Biochemist: The target is an HXXEE domain-containing protein from Rhodococcus.

Target sequence: MPAPSRVVAWGLFASWLVHDLEESATMPATSRVLASRLAESSSPVARALGERVVTTHRESAVAIALMGTLVATAAARGARTGGRDRFFQAVLAGLHGHVLTHLGASVALRGYSTGVVTAVTVVLPYSLWARRQLRTRGVLVEGNGPYAEGVAVLVPAVLGVHGAARLLRRR

Starting nanobody, numbered sequentially along the chain: QVQLVESGGGLVQPGGRLRLSCAASGFTFSPAIMQWYRQSPGTERELVAAIFLVAGITDYGDSVKGRFTISRDNAKTTVYLEMNSLKPEDTATYYCSAYAGIGEYWGRGTQVTVSS

The predicted pose of the binder on its target:
Amino acid sequence: MPAPSRVVAWGLFASWLVHDLEESATMPATSRVLASRLAESSSPVARALGERVVTTHRESAVAIALMGTLVATAAARGARTGGRDRFFQAVLAGLHGHVLTHLGASVALRGYSTGVVTAVTVVLPYSLWARRQLRTRGVLVEGNGPYAEGVAVLVPAVLGVHGAARLLRRR
Amino acid sequence: QVQLVESGGGLVQPGGRLRLSCAASGFTFSPAIMQWYRQSPGTERELVAAIFLVAGITDYGDSVKGRFTISRDNAKTTVYLEMNSLKPEDTATYYCSAYAGIGEYWGRGTQVTVSS
């Protein structure tokens, strides 16, 4: 019971925020590099995707604000339940597992991918530590379930908030 | 090479106060989770306090809440434990711990003895 539940729960929001601020600052430039590389592909599908991946600073800021409410809700539920809440554990697992996507993107780009610095230096140590704290308290949901739930929540959420941000932007 | 060097321990009377320091080097300090643990002979290590340096979020063990304060100085890459209203049951070796990257690191400890 006396585990440090404030750091476990609200560390989720803090680590996400710092990570998403890196993404917001770098995504417009990084998306243009990705678009350029996709434009050079021999695949027509890759070239078509390159025309759609460019992201603006305003779009990133709107997406961060919308995702922030989701992550803050997960953190608040985690704080209220001592980390037992299934939604909190799903978002934590999803954030933990998504570090691999940043590493994979950096390998594919042979360089910096948006958010990779804070994914490795902030999100990874926080999420490993937080899951360990949940395990020592006997409340961690083991296995792949939280990761599957994390993907099911976070991937549609990210796509939806970016879609909403694009619909709301001024032209 | 990661180093955590604790200092500030000593002998103090009940009701006294001490300030422990943990000077950290060899890793990126600002995103770490820093912790103070303590251990008396014959007992398991007990979490005393934790701080997530990214946002300064802190938490405390129930036995020290309200009496101890964890803080940091990012410029010096140092974490502090301010201990007030010390009791004989606070007597222990105090260890600084860091969770950074994929690693967990520990200092050598500093002794705090609270006795009449």

Structural biologist: Every structure and effect here is computed from a prediction of the interface, and none is measured.

Biochemist: The first mutant is Asp59His, in the binder's CDR2. Asp59 lies against the target's Pro4 and Arg6 and hydrogen-bonds to the backbone of Ser5 and Arg6. True or false: the swap makes a weaker binder.

Structural biologist: True, predicted binding is far weaker, and the mutant has no reliable docking position. Those target residues sit where a helix begins, so a carboxylate probably suits their exposed backbone NH groups better than histidine does. The starting design remains our template.

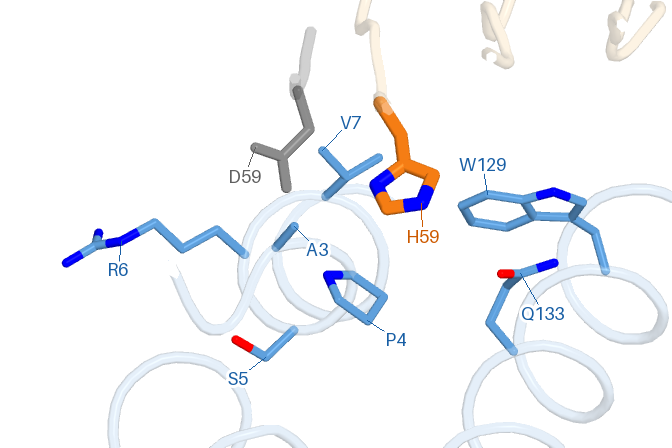
Asp59His near the target's Pro4, Ser5 and Arg6, with the old side chain gray, the new one orange and target residues blue. Only one of the repeated predictions is pictured each time, with dashes for its possible hydrogen bonds; the text counts only contacts that most of the models share.

Biochemist: In CDR3, Tyr99 rests on the target's Leu128 and Trp129. Can I order Tyr99Phe without worrying about losing binding?

Structural biologist: Yes, binding is expected to improve. Phenylalanine keeps those contacts and also reaches the target's Pro125. This greasy patch may prefer a ring without a hydroxyl. The mutant becomes the template.

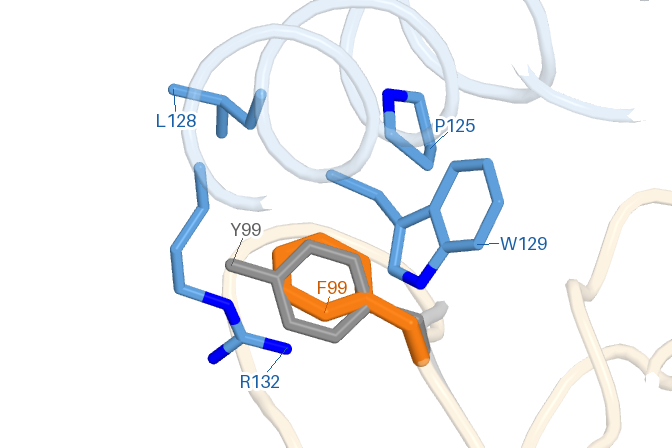
Tyr99Phe beside the target's Pro125, Leu128 and Trp129.

Biochemist: With that ring against the target's Pro125, Leu128 and Trp129, is complex formation favored or disfavored by Phe99Leu?

Structural biologist: Strongly disfavored in the prediction, which finds no convincing arrangement for the pair. Leucine is hydrophobic too, so the ring's broad, flat face probably matters. Phe99 stays.

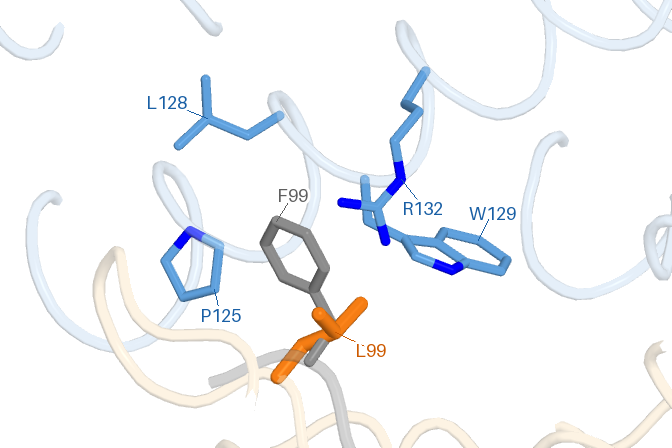
Phe99Leu with the target's Pro125, Leu128 and Trp129.

Biochemist: Also in CDR3, Ile102 touches the target's Leu124 and Leu128. Should I expect Ile102Thr to boost binding?

Structural biologist: No, expect essentially no change. Threonine still meets both leucines, which suggests the spot tolerates a smaller, more polar residue. The template keeps isoleucine.

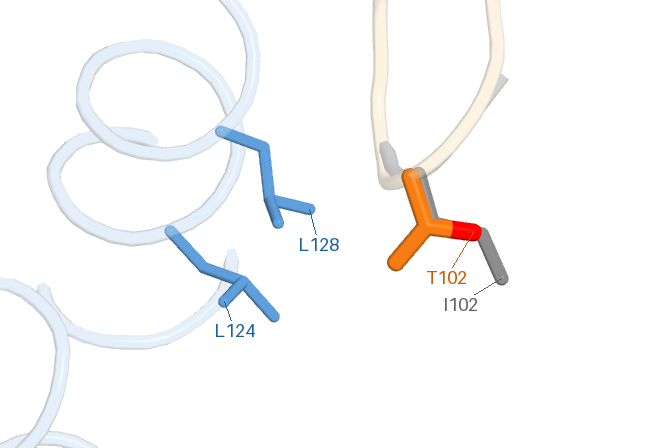
Ile102Thr next to the target's Leu124 and Leu128.

Biochemist: In this template, the binder's Asp59 contacts the target's Ser5 and Arg6 and hydrogen-bonds to the Arg6 backbone. True or false: Asp59Val weakens binding.

Structural biologist: True, the predicted loss is large, and the binder cannot be placed with confidence. Valine's side chain cannot accept a hydrogen bond, so it likely leaves that backbone unsatisfied. We keep aspartate.

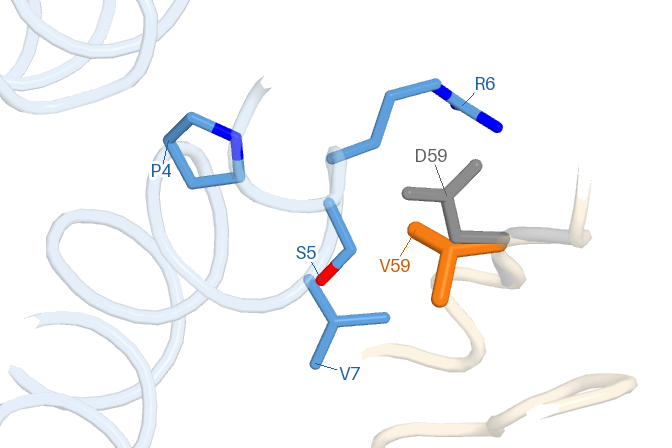
Asp59Val, laid onto the earlier design's pose, near the target's Ser5 and Arg6.

Biochemist: Back to the binder's Ile102, on the target's Leu124 and Leu128. Can I order Ile102Val without losing binding?

Structural biologist: Yes, predicted binding holds steady. Valine reaches the same leucines, so isoleucine's extra carbon seems to add little. The template is unchanged.

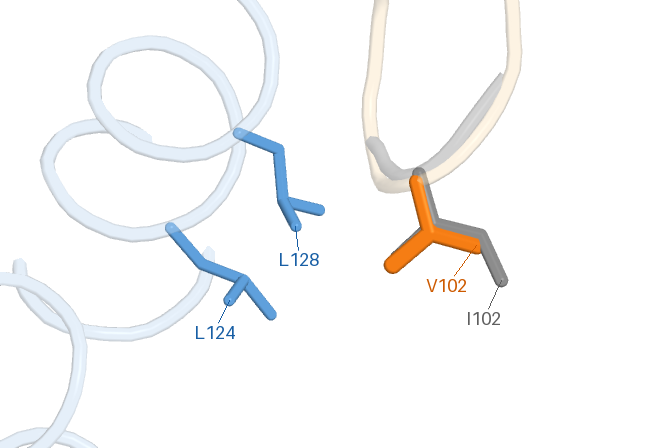
Ile102Val beside the target's Leu124 and Leu128.

Biochemist: What about Ile102Leu, which moves the branch point of the side chain touching those leucines? Is the complex favored or disfavored?

Structural biologist: Neither; computed binding is about the same. The new leucine touches the target's Leu124 but gives up Leu128, so that contact appears dispensable here. Ile102 stays.

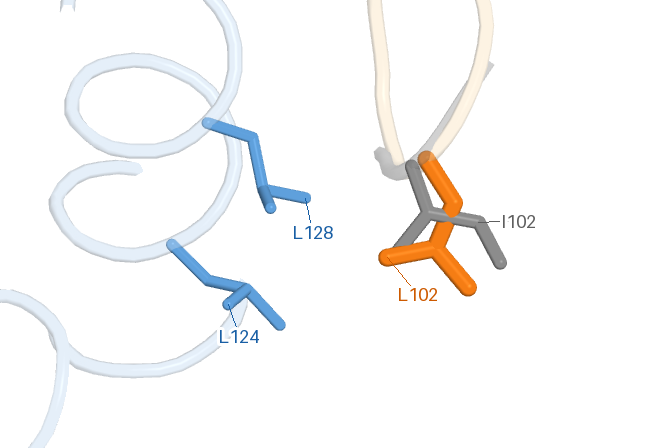
Ile102Leu with the target's Leu124 and Leu128.

Biochemist: The binder's Phe99 still covers the target's Pro125, Leu128 and Trp129. Should I expect a boost from Phe99Arg?

Structural biologist: No, expect a decline. Arginine keeps Pro125 and Trp129, loses Leu128 and brings its positive charge near the target's Arg132. Repulsion probably compounds the loss of the ring. Elsewhere, the binder's Ile33 gains the target's Tyr126, while its Phe52 and Asp59 lose contact with Ala14 and Arg6, respectively. We keep phenylalanine.

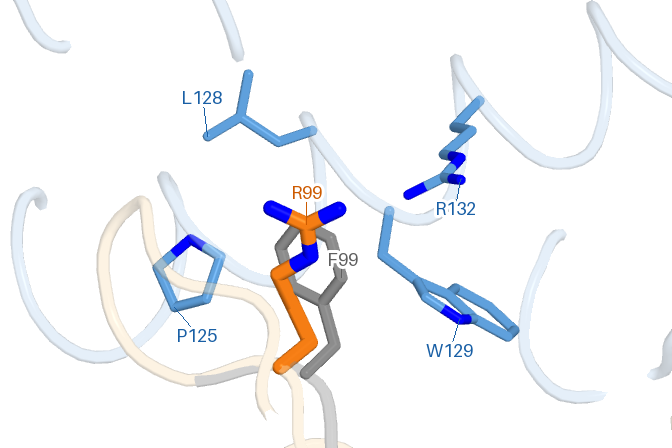
Phe99Arg among the target's Pro125, Leu128, Trp129 and Arg132.

Biochemist: In CDR2, Ile57 sits against the target's Val7 and Trp10. True or false: Ile57Val makes a weaker binder.

Structural biologist: True, according to the prediction. Valine holds on to Val7 but no longer touches Trp10. Here isoleucine's extra length does seem useful, so the template retains it.

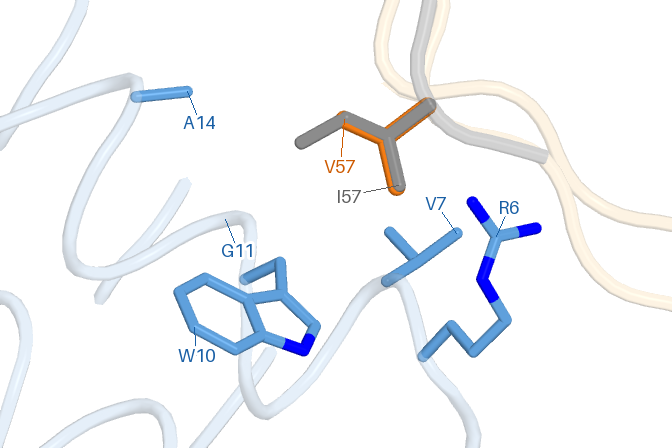
Ile57Val near the target's Val7 and Trp10.

Biochemist: Phe52, also in CDR2, contacts the target's Val7, Gly11, Ala14, Ser15 and Tyr126. Can I order Phe52His without worrying about binding?

Structural biologist: Yes, modelled binding improves. Histidine trades those contacts for a hydrogen bond to Ser15. The binder's Phe29, Ala32 and Ile33 pick up the target's Thr121, Pro125 and Tyr126, respectively. Meanwhile, the binder's Pro31 leaves Thr121 and Val122, and its Phe99 leaves Pro125. A compact polar ring may satisfy the serine while letting CDR1 settle differently. This is the new template, carrying Tyr99Phe and Phe52His.

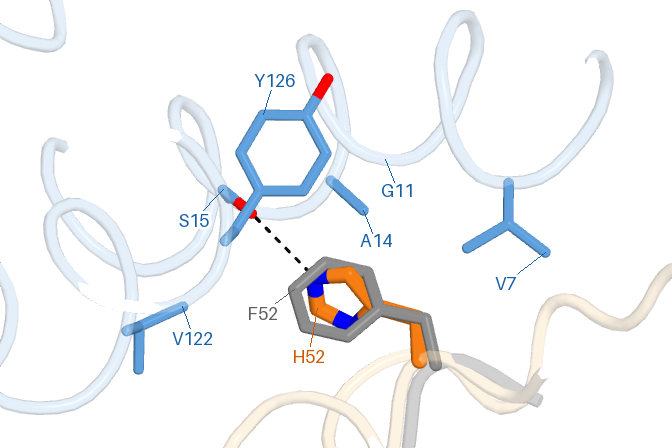
Phe52His with the target's Gly11, Ala14, Ser15 and Tyr126.

Biochemist: The binder's Ile57 still touches the target's Val7 and Trp10. Does Ile57Trp favor or disfavor the complex?

Structural biologist: It is heavily disfavored in the model. Tryptophan keeps Val7, loses Trp10, reaches the target's Gly11, Tyr126 and Trp129, and hydrogen-bonds to Ser15. The binder shifts and makes some other new contacts, but its His52 loses the Ser15 bond, Phe29 loses Thr121, and Ile33 loses Tyr126. The bulky ring seems to win its contacts at its neighbors' expense. Ile57 stays.

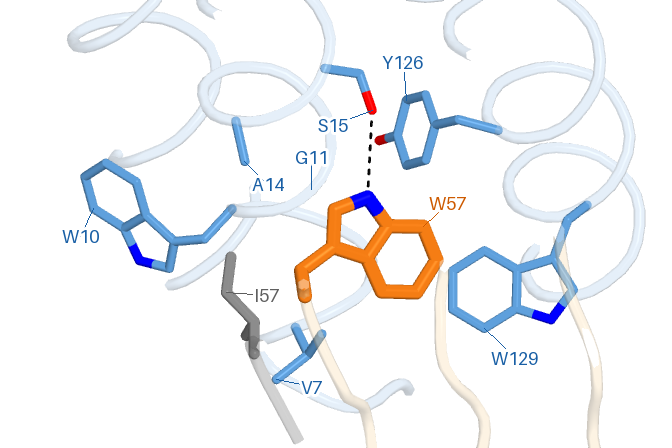
Ile57Trp among the target's Val7, Trp10, Gly11, Ser15, Tyr126 and Trp129.

Biochemist: Here the binder's Asp59 touches the target's Pro4 and Arg6 and bonds to the Ser5 and Arg6 backbone. Should I expect Asp59Tyr to boost binding?

Structural biologist: No, expect a steep decline, with no trustworthy model of the complex. Tyrosine can hydrogen-bond, but its hydroxyl is uncharged and probably sits too far out to replace the carboxylate. Aspartate remains.

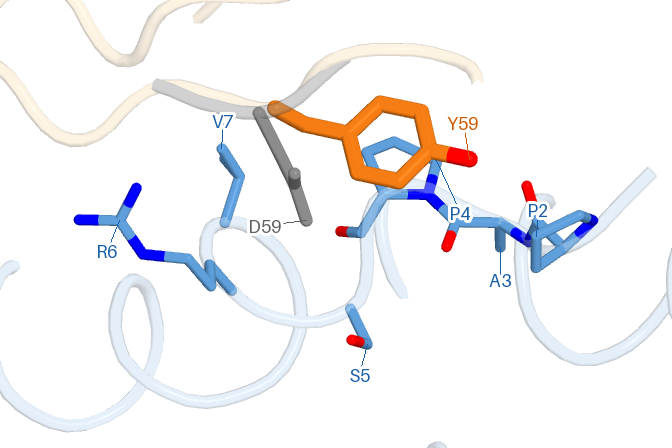
Asp59Tyr, laid onto the earlier design's pose, beside the target's Pro4, Ser5 and Arg6.

Biochemist: Next door, the binder's Thr58 makes a backbone hydrogen bond to the target's Arg6. True or false: Thr58Val weakens binding.

Structural biologist: False; predicted binding barely shifts. The bond survives, as one might expect when it uses the binder's main chain and the replacement has a similar shape. The template keeps threonine.

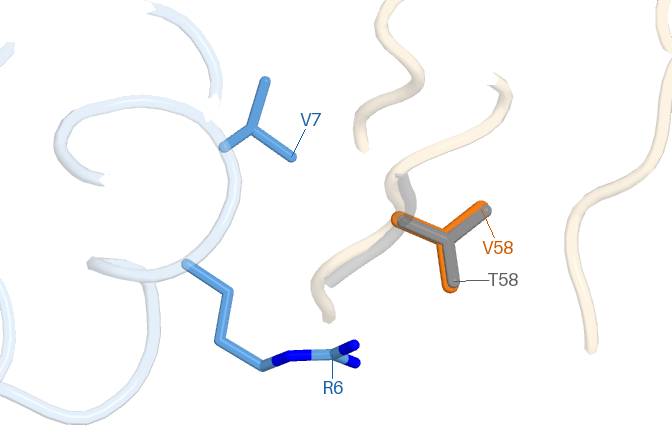
Thr58Val near the target's Arg6 and Val7.

Biochemist: Asp59Arg reverses the charge of the binder residue that touches the target's Pro4 and Arg6 and bonds to the Ser5 and Arg6 backbone. Can I order it without losing binding?

Structural biologist: No, predicted binding drops sharply, and the docking becomes uncertain. Arginine is a poor partner for backbone NH groups and may also repel the target's Arg6. Since uncharged replacements fare badly too, losing aspartate is likely the main cost. We keep it.

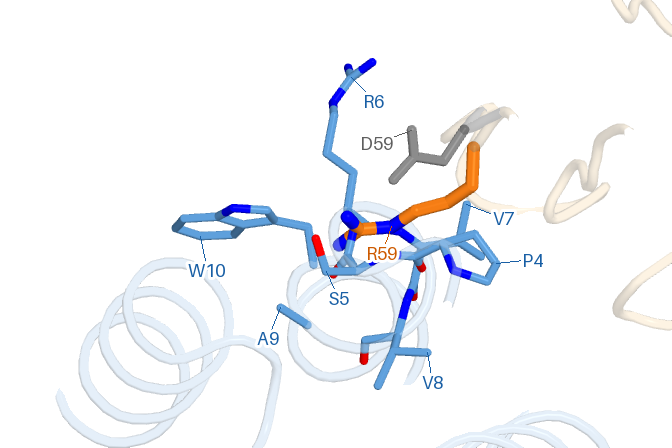
Asp59Arg, laid onto the earlier design's pose, by the target's Pro4, Ser5, Arg6 and Val7.

Biochemist: The binder's His52 hydrogen-bonds to the target's Ser15. Is complex formation favored or disfavored by His52Met?

Structural biologist: Disfavored, the model says. Methionine nestles against the target's Gly11, Ala14, Ser15 and Tyr126 without that bond. The binder's Phe99 regains Pro125 and Leu128, but its Phe29, Ala32 and Val54 lose Thr121, Pro125 and Val122, respectively. As with phenylalanine, nonpolar contact seems to be worth less than histidine's polar fit. His52 stays.

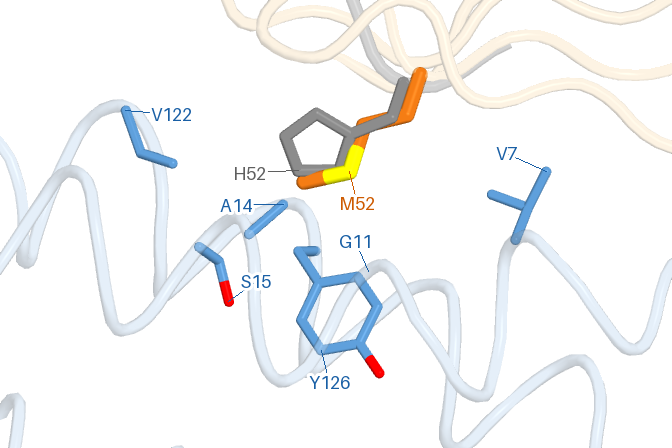
His52Met beside the target's Gly11, Ala14, Ser15 and Tyr126.

Biochemist: In the current template, the binder's Phe99 rests on the target's Trp129 and Arg132. Should I expect Phe99Leu to boost binding in this setting?

Structural biologist: No, expect a decline, though a milder one than before. Leucine touches only Trp129, and the binder's Val54 slips off the target's Val122. Both settings point to a preference for an aromatic ring, so Phe99 remains.

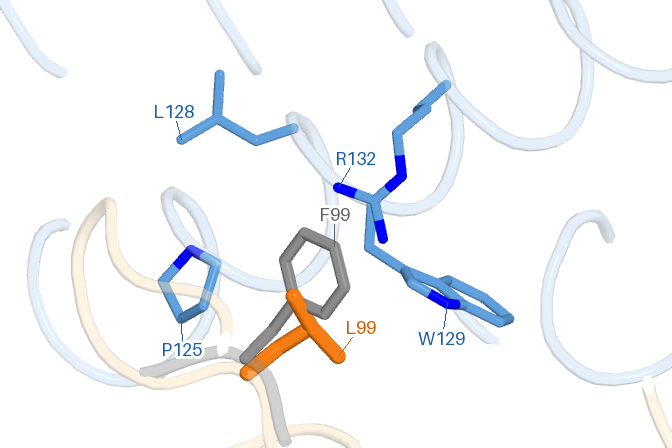
Phe99Leu with the target's Trp129 and Arg132.

Biochemist: His52Tyr replaces the binder's hydrogen-bond partner for the target's Ser15 with another polar ring. True or false: it makes a weaker binder.

Structural biologist: True, and the predicted drop is large. Tyrosine still bonds to Ser15 and also touches the target's Gly11, Ala14 and Tyr126, while the binder's Ile33 loses Tyr126. The contacts don't explain so big a loss. The longer ring may crowd the site, and the hydrogen bond alone is apparently not enough. We keep histidine.

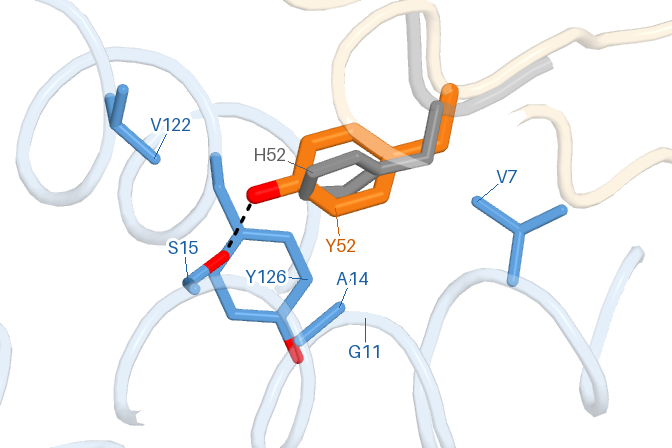
His52Tyr among the target's Gly11, Ala14, Ser15 and Tyr126.

Biochemist: Which design comes out best overall?

Structural biologist: The template with Tyr99Phe and Phe52His. It is predicted to bind far better than the starting nanobody, with a confidently modelled interface.

Its sequence: QVQLVESGGGLVQPGGRLRLSCAASGFTFSPAIMQWYRQSPGTERELVAAIHLVAGITDYGDSVKGRFTISRDNAKTTVYLEMNSLKPEDTATYYCSAFAGIGEYWGRGTQVTVSS

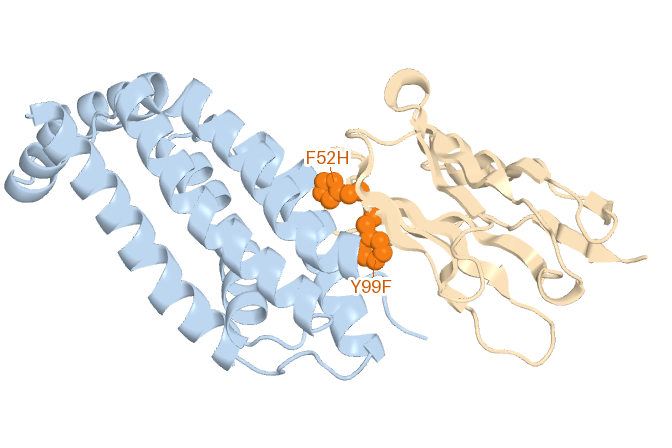
The final complex, with the target pale blue, the binder pale orange and the side chains that differ from the start as orange spheres.

Biochemist: So what does this target want from a binder?

Structural biologist: The predictions favor aspartate at binder position 59, facing the backbone where the target's helix begins. At 52 they favor histidine, compact and able to bond to the target's Ser15. Position 57 suits isoleucine, a medium-sized hydrophobe that reaches the target's Val7 and Trp10, and 99 suits phenylalanine against the target's Trp129.

Binder positions 58 and 102 tolerate the modest swaps tried, without gaining from them. The binder's Gln35 also hydrogen-bonds to Trp129, and its Glu104 forms a salt bridge with the target's Arg132, but no mutant tests their importance.

The predictions argue against replacing Asp59, shrinking or greatly enlarging Ile57, putting methionine or tyrosine at 52, and trading the ring at 99 for leucine or a positive charge. At 52 and 57 especially, a close fit appears to matter more than touching more of the target.